Substitutions in a minibinder for an IS200/IS605 family transposase

A phenylalanine on a beta strand of the target, an IS200/IS605 family transposase, marks the site studied here. Histidines and hydrophobic side chains share its sheet, and a loop bearing lysine and arginine lies nearby. All structures and outcomes below come from computation, and none has been measured in an experiment.

Target sequence, possibly one domain of the protein: MEYEHKNHSKFLLMYHVIFVCKYRKKILEPLNAELKQTIHDIEKESDFEILEMETDKDHIHMLIKSEPKVSVVSIVRKLKQETTNRLWKSQGNYLKRYYWGEKTLWSDGYFASTIGNVSKEIAEAYIRNQG

Starting binder, 94 residues: MKKLSKEEIDKIAEKVSKELDEGLEKAPVEELVDIGLDVLKDAYKKYGVDLPKAVIELMYKPSDDDDTEEEIKKWFRLFVTYMMKTLLKLKNAQ

The predicted pose of the binder on its target:
């Protein structure tokens, strides 16, 4: 009944994405907690899930899970636009010290990878083992 | 098959990163994705991270910023390291 239905018929995509701060500015350390909370808030309004986030001074790495219909380009665009908008509203005075000519945050380039056709069983086991 | 500890995963990822450094040292930026895929595929076989039916793709979108070739390779190394750690964690989940 429950064990043979839709859970075995679906595969997921996992994406690794790195965003690098515009002009390689080392600005993320004071923003770390707020950036991560902002990304979780965006996740709640989105059709993708953030499995991992790690920040350093000048970049953030994210592992993202989605169904195949959601493109990595759309995920990247949404995250860059929404984090830029929200952080400028809350931390504009800080960000202006580094980006005083333009309301920016991220470089427009990126590296991304896809691990496609990951079964739901493997993805769920991966999530359980994140502790 | 025994699950890898976090320390073992980090050690393997560092080995893969060193092998990648050797491949990238004199490679042009245009070859980064191909080299990265080769390194990951070799690591896939070497470390038993074969995920049946999984497909791995790498993408690079150049920045409009003034990135040096050295900076692009730096970010690519970091990116491949994260990818390798994920593959090892997925192996543990099998």
């Amino acid at each position: 009944m429950e064990y043979e239905h839709k859970n075995h018929s679906k595969f997921l995509l996992m994406y690794h994405v790195i965003f690098v701060c515009k002009y390689r500015k080392k600005i993320l350390e004071p923003l770390n907690a707020e950036l991560k909370q902002t990304i979780h808030d965006i996740e709640k309004e989105s059709d993708f899930e953030i499995l991992e986030m790690e920040t350093d001074k000048d970049h953030i790495h994210m592992l993202i899970k989605s169904e195949p219909k959601v493109s990595v380009v759309s995920i990247v665009r949404k995250l860059k636009q929404e984090t830029t908008n929200r952080l400028w509203k809350s931390q504009g005075n800080y960000l202006k010290r580094y980006y005083w000519g333009e309301k920016t945050l991220w470089s427009d380039g990126y590296f991304a990878s896809t691990i496609g056709n990951v079964s739901k069983e493997i993805a769920e086991a991966y999530i359980r083992n994140q502790g | 098959m025994k699950k890898l500890s976090k320390e073992e995963i980090d050690k393997i990822a560092e080995k893969v990163s060193k092998e990648l450094d050797e491949g990238l040292e004199k490679a042009p930026v245009e070859e980064l994705v191909d080299i990265g895929l080769d390194v990951l595929k070799d690591a896939y076989k070497k470390y038993g991270v074969d995920l049946p039916k999984a497909v791995i793709e790498l993408m690079y979108k150049p920045s409009d910023d003034d990135d040096t070739e050295e900076e692009i390779k730096k970010w690519f190394r970091l990116f491949v390291t994260y990818m390798m750690k994920t593959l090892l964690k997925l192996k543990n989940a099998q």

In the starting model, the binder's strand around positions 55 to 61 pairs with the target's strand running from Tyr110 to Gly116. An acidic binder loop meets target Lys22 and Arg24, and the binder's third helix lies across the sheet. Each trial changes several binder residues in the incumbent, the best design so far, so no substitution can take sole credit or blame. The residues they are said to contact always belong to the target.

Trial 1. Three helix positions change: Trp75 to Leu, Leu78 to Lys and Ala93 to Leu. Trp75 covers target Val20, Arg24, Asp58, His59 and Phe111, Leu78 touches His59, and Ala93 meets Ala125 and Tyr126. The calculation favors the variant, which becomes the incumbent. Leu75 rests against Ile18, His59 and Phe111, Lys78 adds a salt bridge to Asp56, and Leu93 also reaches Ile122. The charge pairing and extra hydrophobic contact plausibly outweigh the loss of the large ring.

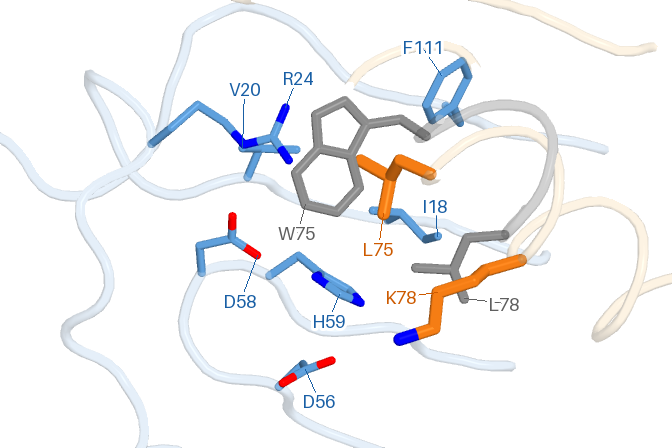
Trp75 to Leu and Leu78 to Lys near target Asp56, His59 and Phe111, with old side chains gray, new ones orange and target residues blue. Throughout, dashed lines are the polar contacts of just the one model drawn; some don't hold up in repeat predictions, and the text doesn't count them.

Trial 2. Ala54 to Glu alters a loop residue whose backbone hydrogen-bonds to target Gly116, while Leu75 to Phe alters the contact with Ile18, His59 and Phe111. The variant is far less likely to bind, by the model, and is dropped. It has no reliable placement on the target, so contacts cannot explain why.

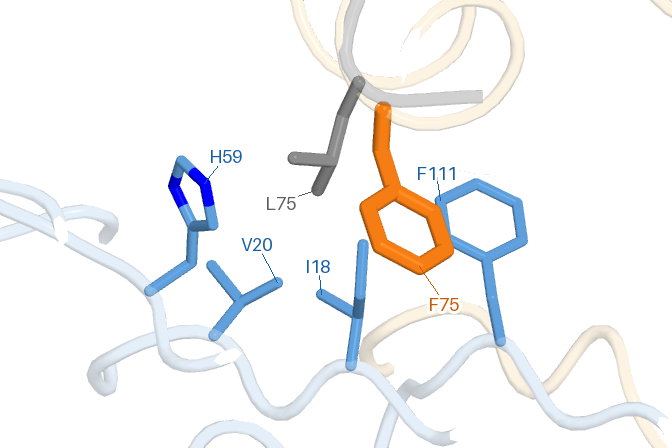
Leu75 to Phe, overlaid on the earlier pose, with target Ile18, Val20, His59 and Phe111.

Trial 3. The substitutions are Met59 to Tyr and Phe79 to Tyr. Met59 touches target Val72 and Ala112, and Phe79 sits against His16, Ile18 and residues 111 to 113. The calculation disfavors the pair, and the incumbent stays. Tyr79 adds hydrogen bonds to the backbone of His16, Ala112 and Ser113, but Tyr59 loses Val72 and binder Tyr82 loses Glu54. Those losses may outweigh the new bonds.

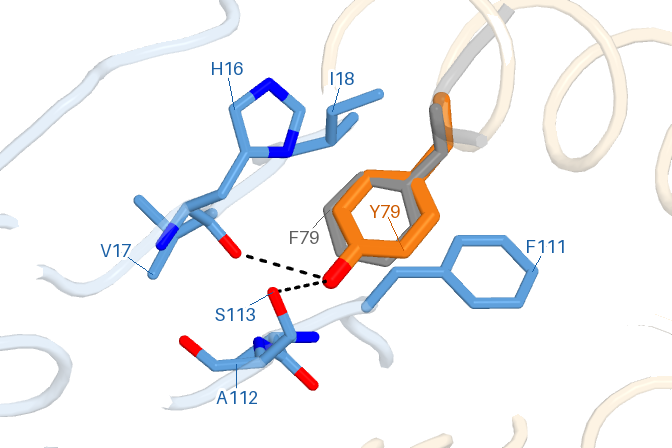
Phe79 to Tyr beside target His16, Ile18, Phe111, Ala112 and Ser113.

Trial 4. This trial combines Pro52 to Lys, Lys61 to Ile and Phe76 to Gln. Pro52 grazes target Asn117, Lys61 hydrogen-bonds to the backbone of Asp108 and Tyr110, and Phe76 leans on Phe111. The combination is strongly disfavored by the calculation and set aside. No dependable complex emerges, although polar glutamine would be expected to cover Phe111 poorly.

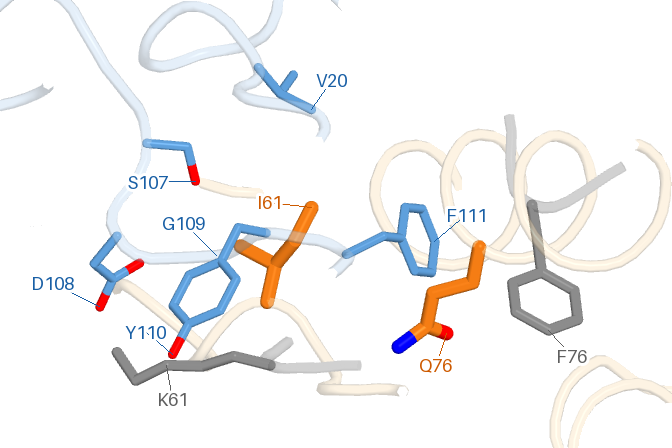
Lys61 to Ile and Phe76 to Gln, overlaid on the earlier pose, near target Asp108, Tyr110 and Phe111.

Trial 5. Phe79 to Asn and Tyr82 to Ser replace two helix aromatics. Phe79 lies on the sheet between target His16 and Phe111, while Tyr82 touches His61 and hydrogen-bonds to Glu54. By the model, this design is more likely to bind, and it takes over as incumbent. Asn79 hydrogen-bonds to Ser113 and the His16 backbone, and the backbone of Ser82 bonds to His16. Binder Ile72, Lys78 and Thr86 gain contacts with Phe111, Ile18 and Ile115, respectively. Smaller side chains may let the helix settle closer while satisfying polar groups in the sheet.

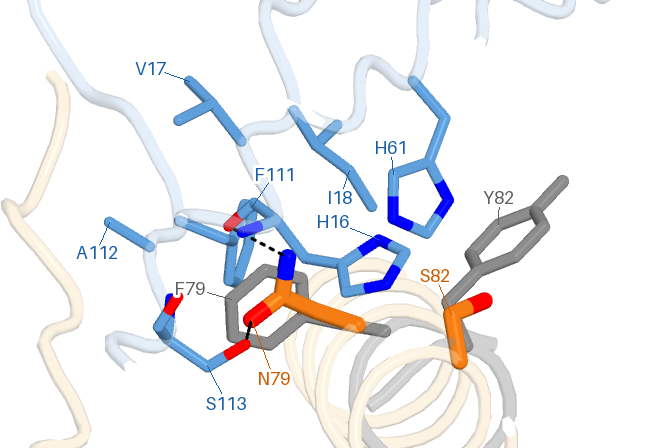
Phe79 to Asn and Tyr82 to Ser with target His16, Ile18, His61 and Ser113.

Trial 6. Leu58 to Phe changes the strand residue on target Ser113, and Leu75 to Phe changes the helix residue on His59 and Phe111. The result is disfavored by the calculation, so both leucines remain. Phe58 finds no new partner. Phe75 reaches Val20, but binder Ile72 loses Phe111 and Lys78 loses its hydrogen bond to His59, suggesting that the ring displaces its neighbors.

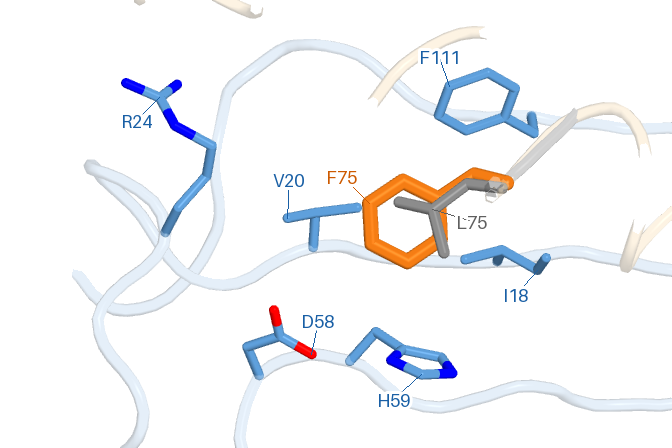
Leu75 to Phe near target Val20, His59 and Phe111.

Trial 7. Glu57 to Trp, Asp65 to Lys and Leu90 to Asp are made together. Glu57 pairs through its backbone with target Thr114, Asp65 forms a salt bridge with Lys22, and Leu90 nestles among Met14, Ile115, Val118, Ile122 and Tyr126. The model finds binding far less likely, and the variant is discarded. Its pose is uncertain, but like-charge repulsion at Lys22 and a carboxylate in a hydrophobic pocket are both plausible costs.

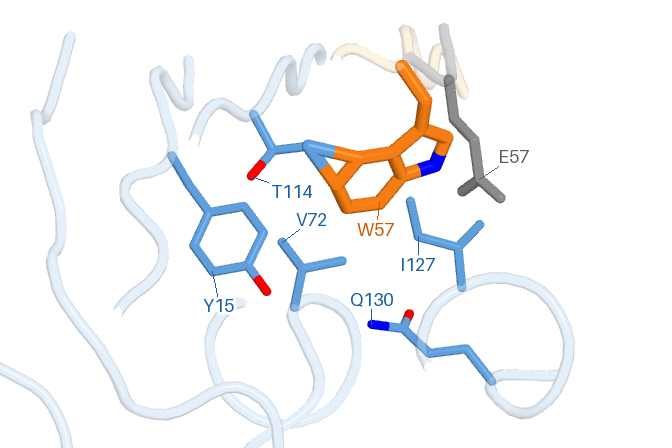
Glu57 to Trp with target Tyr15, Val72 and Thr114.

Trial 8. Asp65 to Leu comes with Ser82 to His. Asp65 engages target Lys22 and the Tyr23 backbone, and Ser82 meets His16. The calculation disfavors this variant, leaving the incumbent in place. His82 adds contact with target His61, but Leu65 touches only Ser107. Giving up the salt bridge and hydrogen bond at the basic loop may be the larger effect.

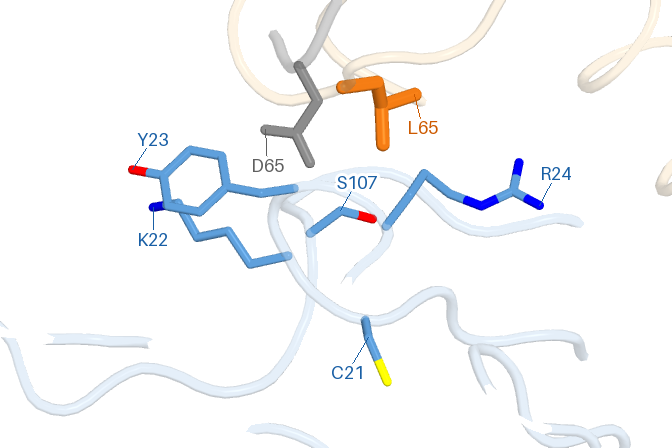
Asp65 to Leu beside target Lys22, Tyr23 and Ser107.

Trial 9. The helix receives Ile72 to Arg and Lys78 to Glu. Ile72 rests on target Phe111, while Lys78 touches Ile18 and hydrogen-bonds to His59. Binding is far less likely, by the model, and neither substitution is kept. Without a trustworthy pose the cause is conjectural, but Glu78 could repel target Asp56, and Arg72 brings charge to a hydrophobic contact.

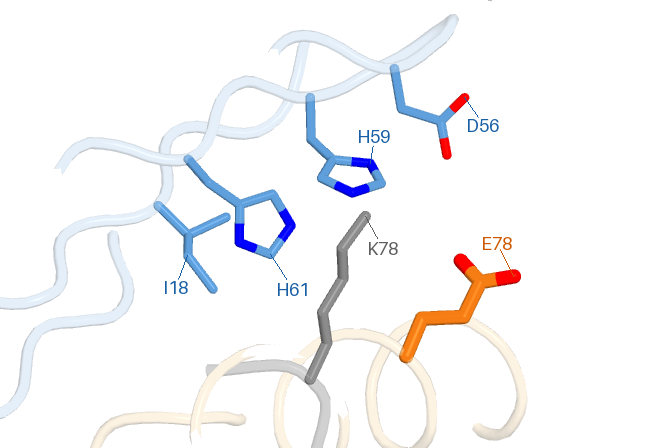
Lys78 to Glu near target Ile18, Asp56 and His59.

Trial 10. The strand receives Glu57 to Lys, Tyr60 to Ala and Lys61 to His. Glu57 and Lys61 pair through their backbones with target Thr114 and Tyr110, and Tyr60 touches Phe111. The calculation is roughly indifferent, and the incumbent is retained. Both backbone pairings survive, and even Ala60 reaches Phe111. Binder Asp66 takes over the Lys22 salt bridge from Asp65. This tolerance suggests that these strand positions contribute largely through their backbone.

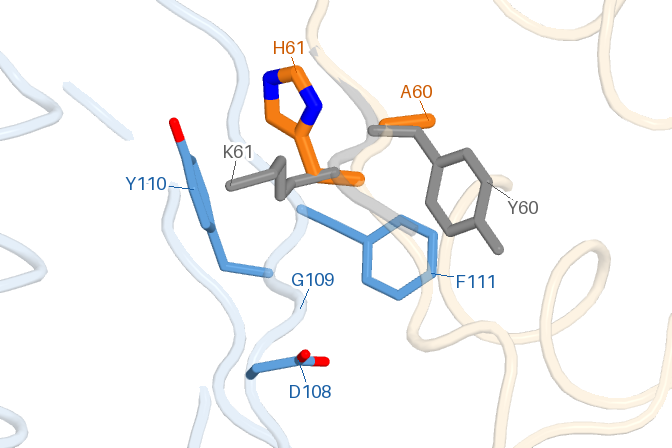
Lys61 to His and Tyr60 to Ala with target Gly109, Tyr110 and Phe111.

Trial 11. The substitutions are Pro52 to Ala, Glu57 to Tyr and Leu87 to Met. Pro52 brushes target Asn117, Glu57 pairs with Thr114, and Leu87 touches Ile115. The variant is less likely to bind, by the model, and is dropped. Met87 keeps Ile115, but Tyr57 now pairs with Ala112, and the backbone bonds from binder Val55 and Lys61 disappear. The strand seems to have slipped out of register.

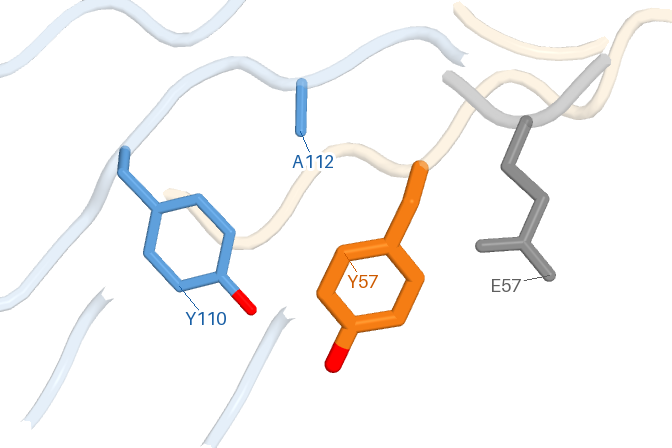
Glu57 to Tyr, with the old binder overlaid on the new pose, near target Tyr110 and Ala112.

Trial 12. Tyr60 to Met, Asp65 to Glu and Asn79 to Tyr are combined. Tyr60 meets target Phe111, Asp65 engages Lys22 and Tyr23, and Asn79 hydrogen-bonds to His16 and Ser113. The calculation strongly disfavors them, and the incumbent holds. Met60 keeps Phe111, Glu65 keeps the salt bridge, and Tyr79 adds contacts. Binder Glu71 and Ile72, however, lose their packing against Arg24 and Phe111. The ring may shift the helix, though the contacts hardly explain so large a drop.

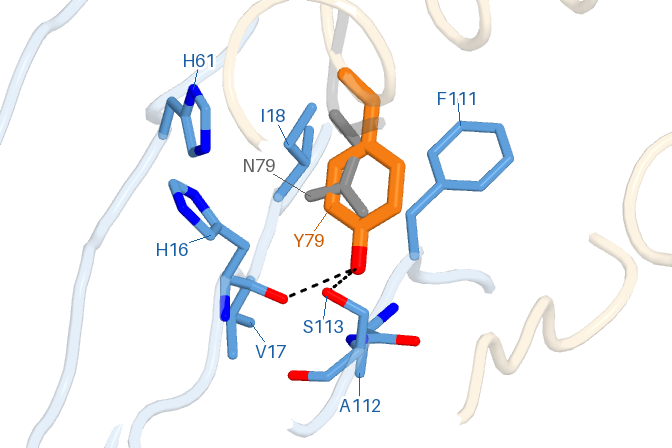
Asn79 to Tyr among target His16, Ile18, Phe111 and Ser113.

Trial 13. Tyr60 to Phe removes a hydroxyl from the residue on target Phe111, and Gln94 to Arg changes the terminal residue, which skims Ile122. The model makes binding far less likely, so neither is adopted. No credible pose is found, and the old contacts do not explain the result, especially given the tolerated Ala60 variant.

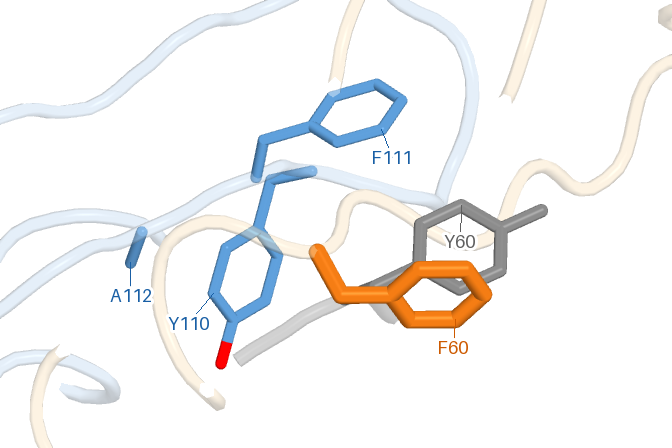
Tyr60 to Phe, overlaid on the earlier pose, beside target Tyr110, Phe111 and Ala112.

Trial 14. Met59 to Leu is paired with Glu71 to Leu. Met59 touches target Val72 and Ala112, and Glu71 forms a salt bridge with Arg24. The pair is heavily disfavored by the calculation and discarded. Leu59 keeps its backbone pairing but no longer reaches Val72, while Leu71 touches Arg24 without balancing its charge. Either loss could contribute.

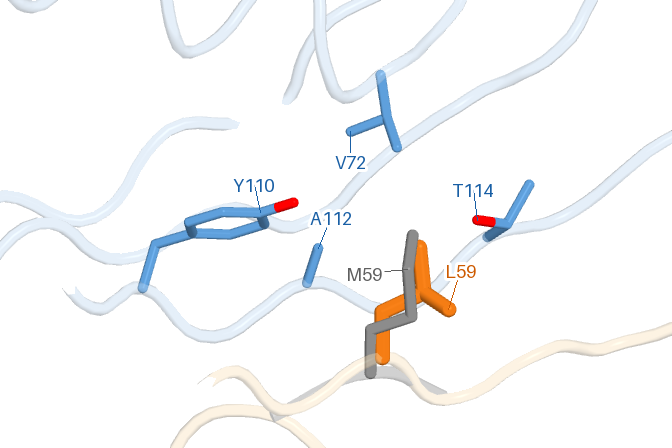
Met59 to Leu near target Val72, Tyr110 and Ala112.

Trial 15. The substitutions are Ile56 to Tyr, Leu75 to Ile and Phe76 to Leu. Ile56 lies against target Ile115, Leu75 against His59 and Phe111, and Phe76 against Phe111. This variant is far less likely to bind, by the model, and the incumbent stands. Tyr56 leaves Ile115 and only grazes Thr114, Ile75 trades His59 for Ile18, and Leu76 keeps Phe111, which binder Ile72 loses. Side-chain shape apparently matters as well as hydrophobicity.

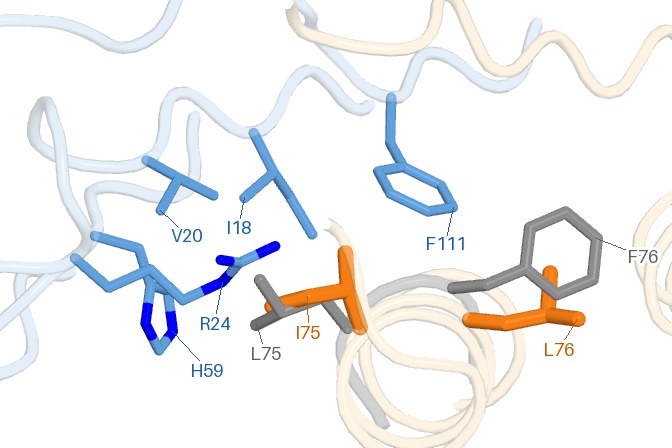
Leu75 to Ile and Phe76 to Leu with target Ile18, His59 and Phe111.

Trial 16. Lys53 to Glu, Leu75 to Asp and Asn79 to Leu come together. The Lys53 backbone bonds to target Asn117, Leu75 covers His59 and Phe111, and Asn79 bonds to His16 and Ser113. The calculation disfavors the set by a wide margin, and it is dropped. Glu53 loses its bond, and Leu79 packs without hydrogen bonding. Asp75 gains a salt bridge to Arg24, which may not repay placing a charge against Phe111.

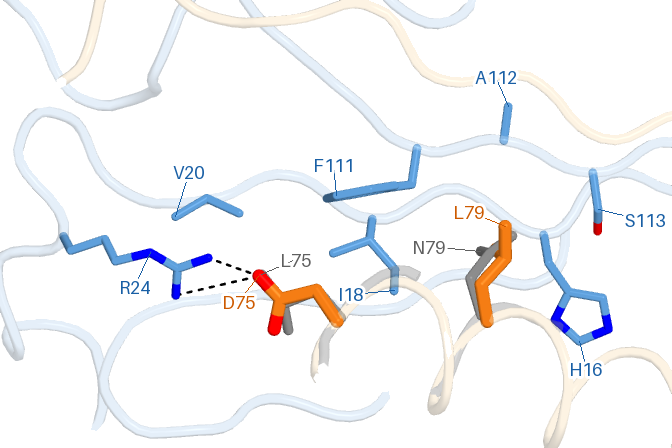
Asn79 to Leu and Leu75 to Asp near target His16, Arg24, Phe111 and Ser113.

Trial 17. Ala54 to Tyr, Leu58 to Trp and Met59 to Leu alter the strand and preceding loop. Ala54 skims target Gly116 and Asn117, Leu58 touches Ser113, and Met59 meets Val72 and pairs with Ala112. By the model, binding is far less likely, and the incumbent remains. Tyr54 only brushes Ile115, Trp58 has no stable partner, and Leu59 moves to Tyr110, losing its backbone bond. The added bulk may dislodge the strand.

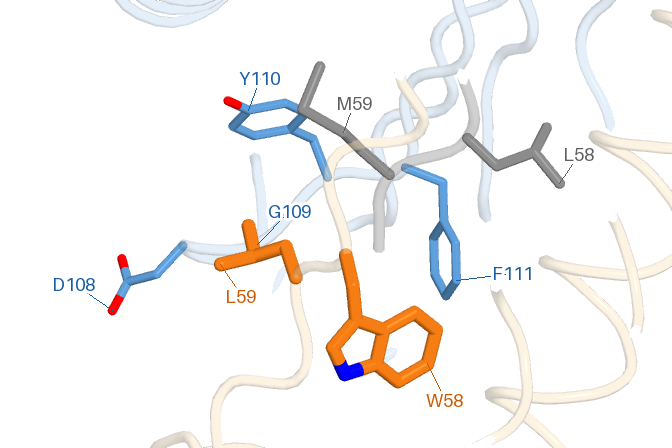
Met59 to Leu and Leu58 to Trp, with the old binder overlaid on the new pose, near target Tyr110 and Phe111.

Trial 18. Pro62 to Ser accompanies Asn79 to His and Ser82 to Gly. Pro62 lightly touches target Asp108 and Gly109, Asn79 bonds to His16 and Ser113, and Ser82 rests on His16. The calculation strongly disfavors the variant, which is not kept. Ser62 makes no lasting contact, His79 bonds to the Ser113 side chain but no longer to the backbone, and Gly82 retains only its backbone bond. Binder Val55 also loses its pairing with Gly116. Lost bonds and greater flexibility may both contribute.

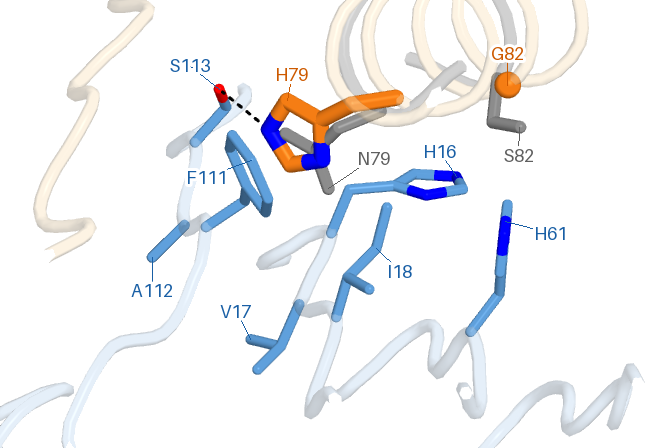
Asn79 to His and Ser82 to Gly with target His16, Ile18 and Ser113.

The best design is the incumbent from trial 5, carrying Trp75 to Leu, Leu78 to Lys, Phe79 to Asn, Tyr82 to Ser and Ala93 to Leu. By the model, it is far more likely to bind than the starting design, and its interface is predicted with confidence.

Final binder: MKKLSKEEIDKIAEKVSKELDEGLEKAPVEELVDIGLDVLKDAYKKYGVDLPKAVIELMYKPSDDDDTEEEIKKLFRKNVTSMMKTLLKLKNLQ

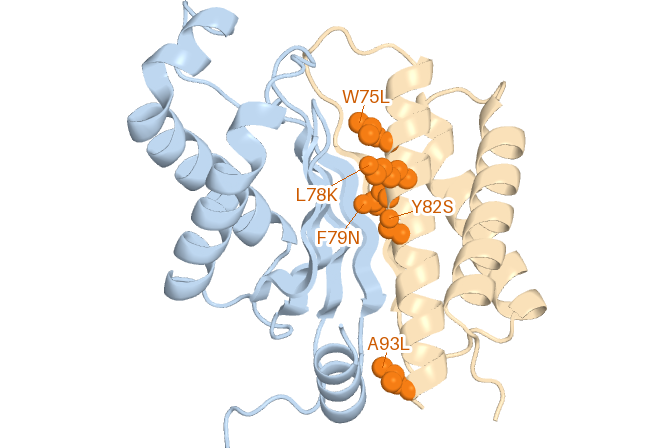
The whole final complex, with the target pale blue, the binder pale orange and side chains that differ from the start as orange spheres.

Against this target, the predictions favor a binder strand held in register by backbone bonds from positions 55, 57, 59 and 61, with Met59 reaching target Val72 and Ile56 on Ile115. Along the binder helix, they favor hydrophobic residues at 72, 75 and 76 around target Phe111, with leucine at 75, and lysine at 78 near target Asp56 and His59. Small polar residues, Asn79 and Ser82, suit the region around target His16 and Ser113. Binder leucines at 87, 90 and 93 cover the hydrophobic patch spanning target Ile115 to Tyr126, while acidic residues at 65 and 71 complement target Lys22 and Arg24.

The predictions argue against bulky aromatics at binder positions 54 and 56 to 59, larger replacements for Asn79, charges in the hydrophobic contacts, and loss of the acidic partners for the target's basic loop. Each of these preferences is inferred from substitutions made in combination.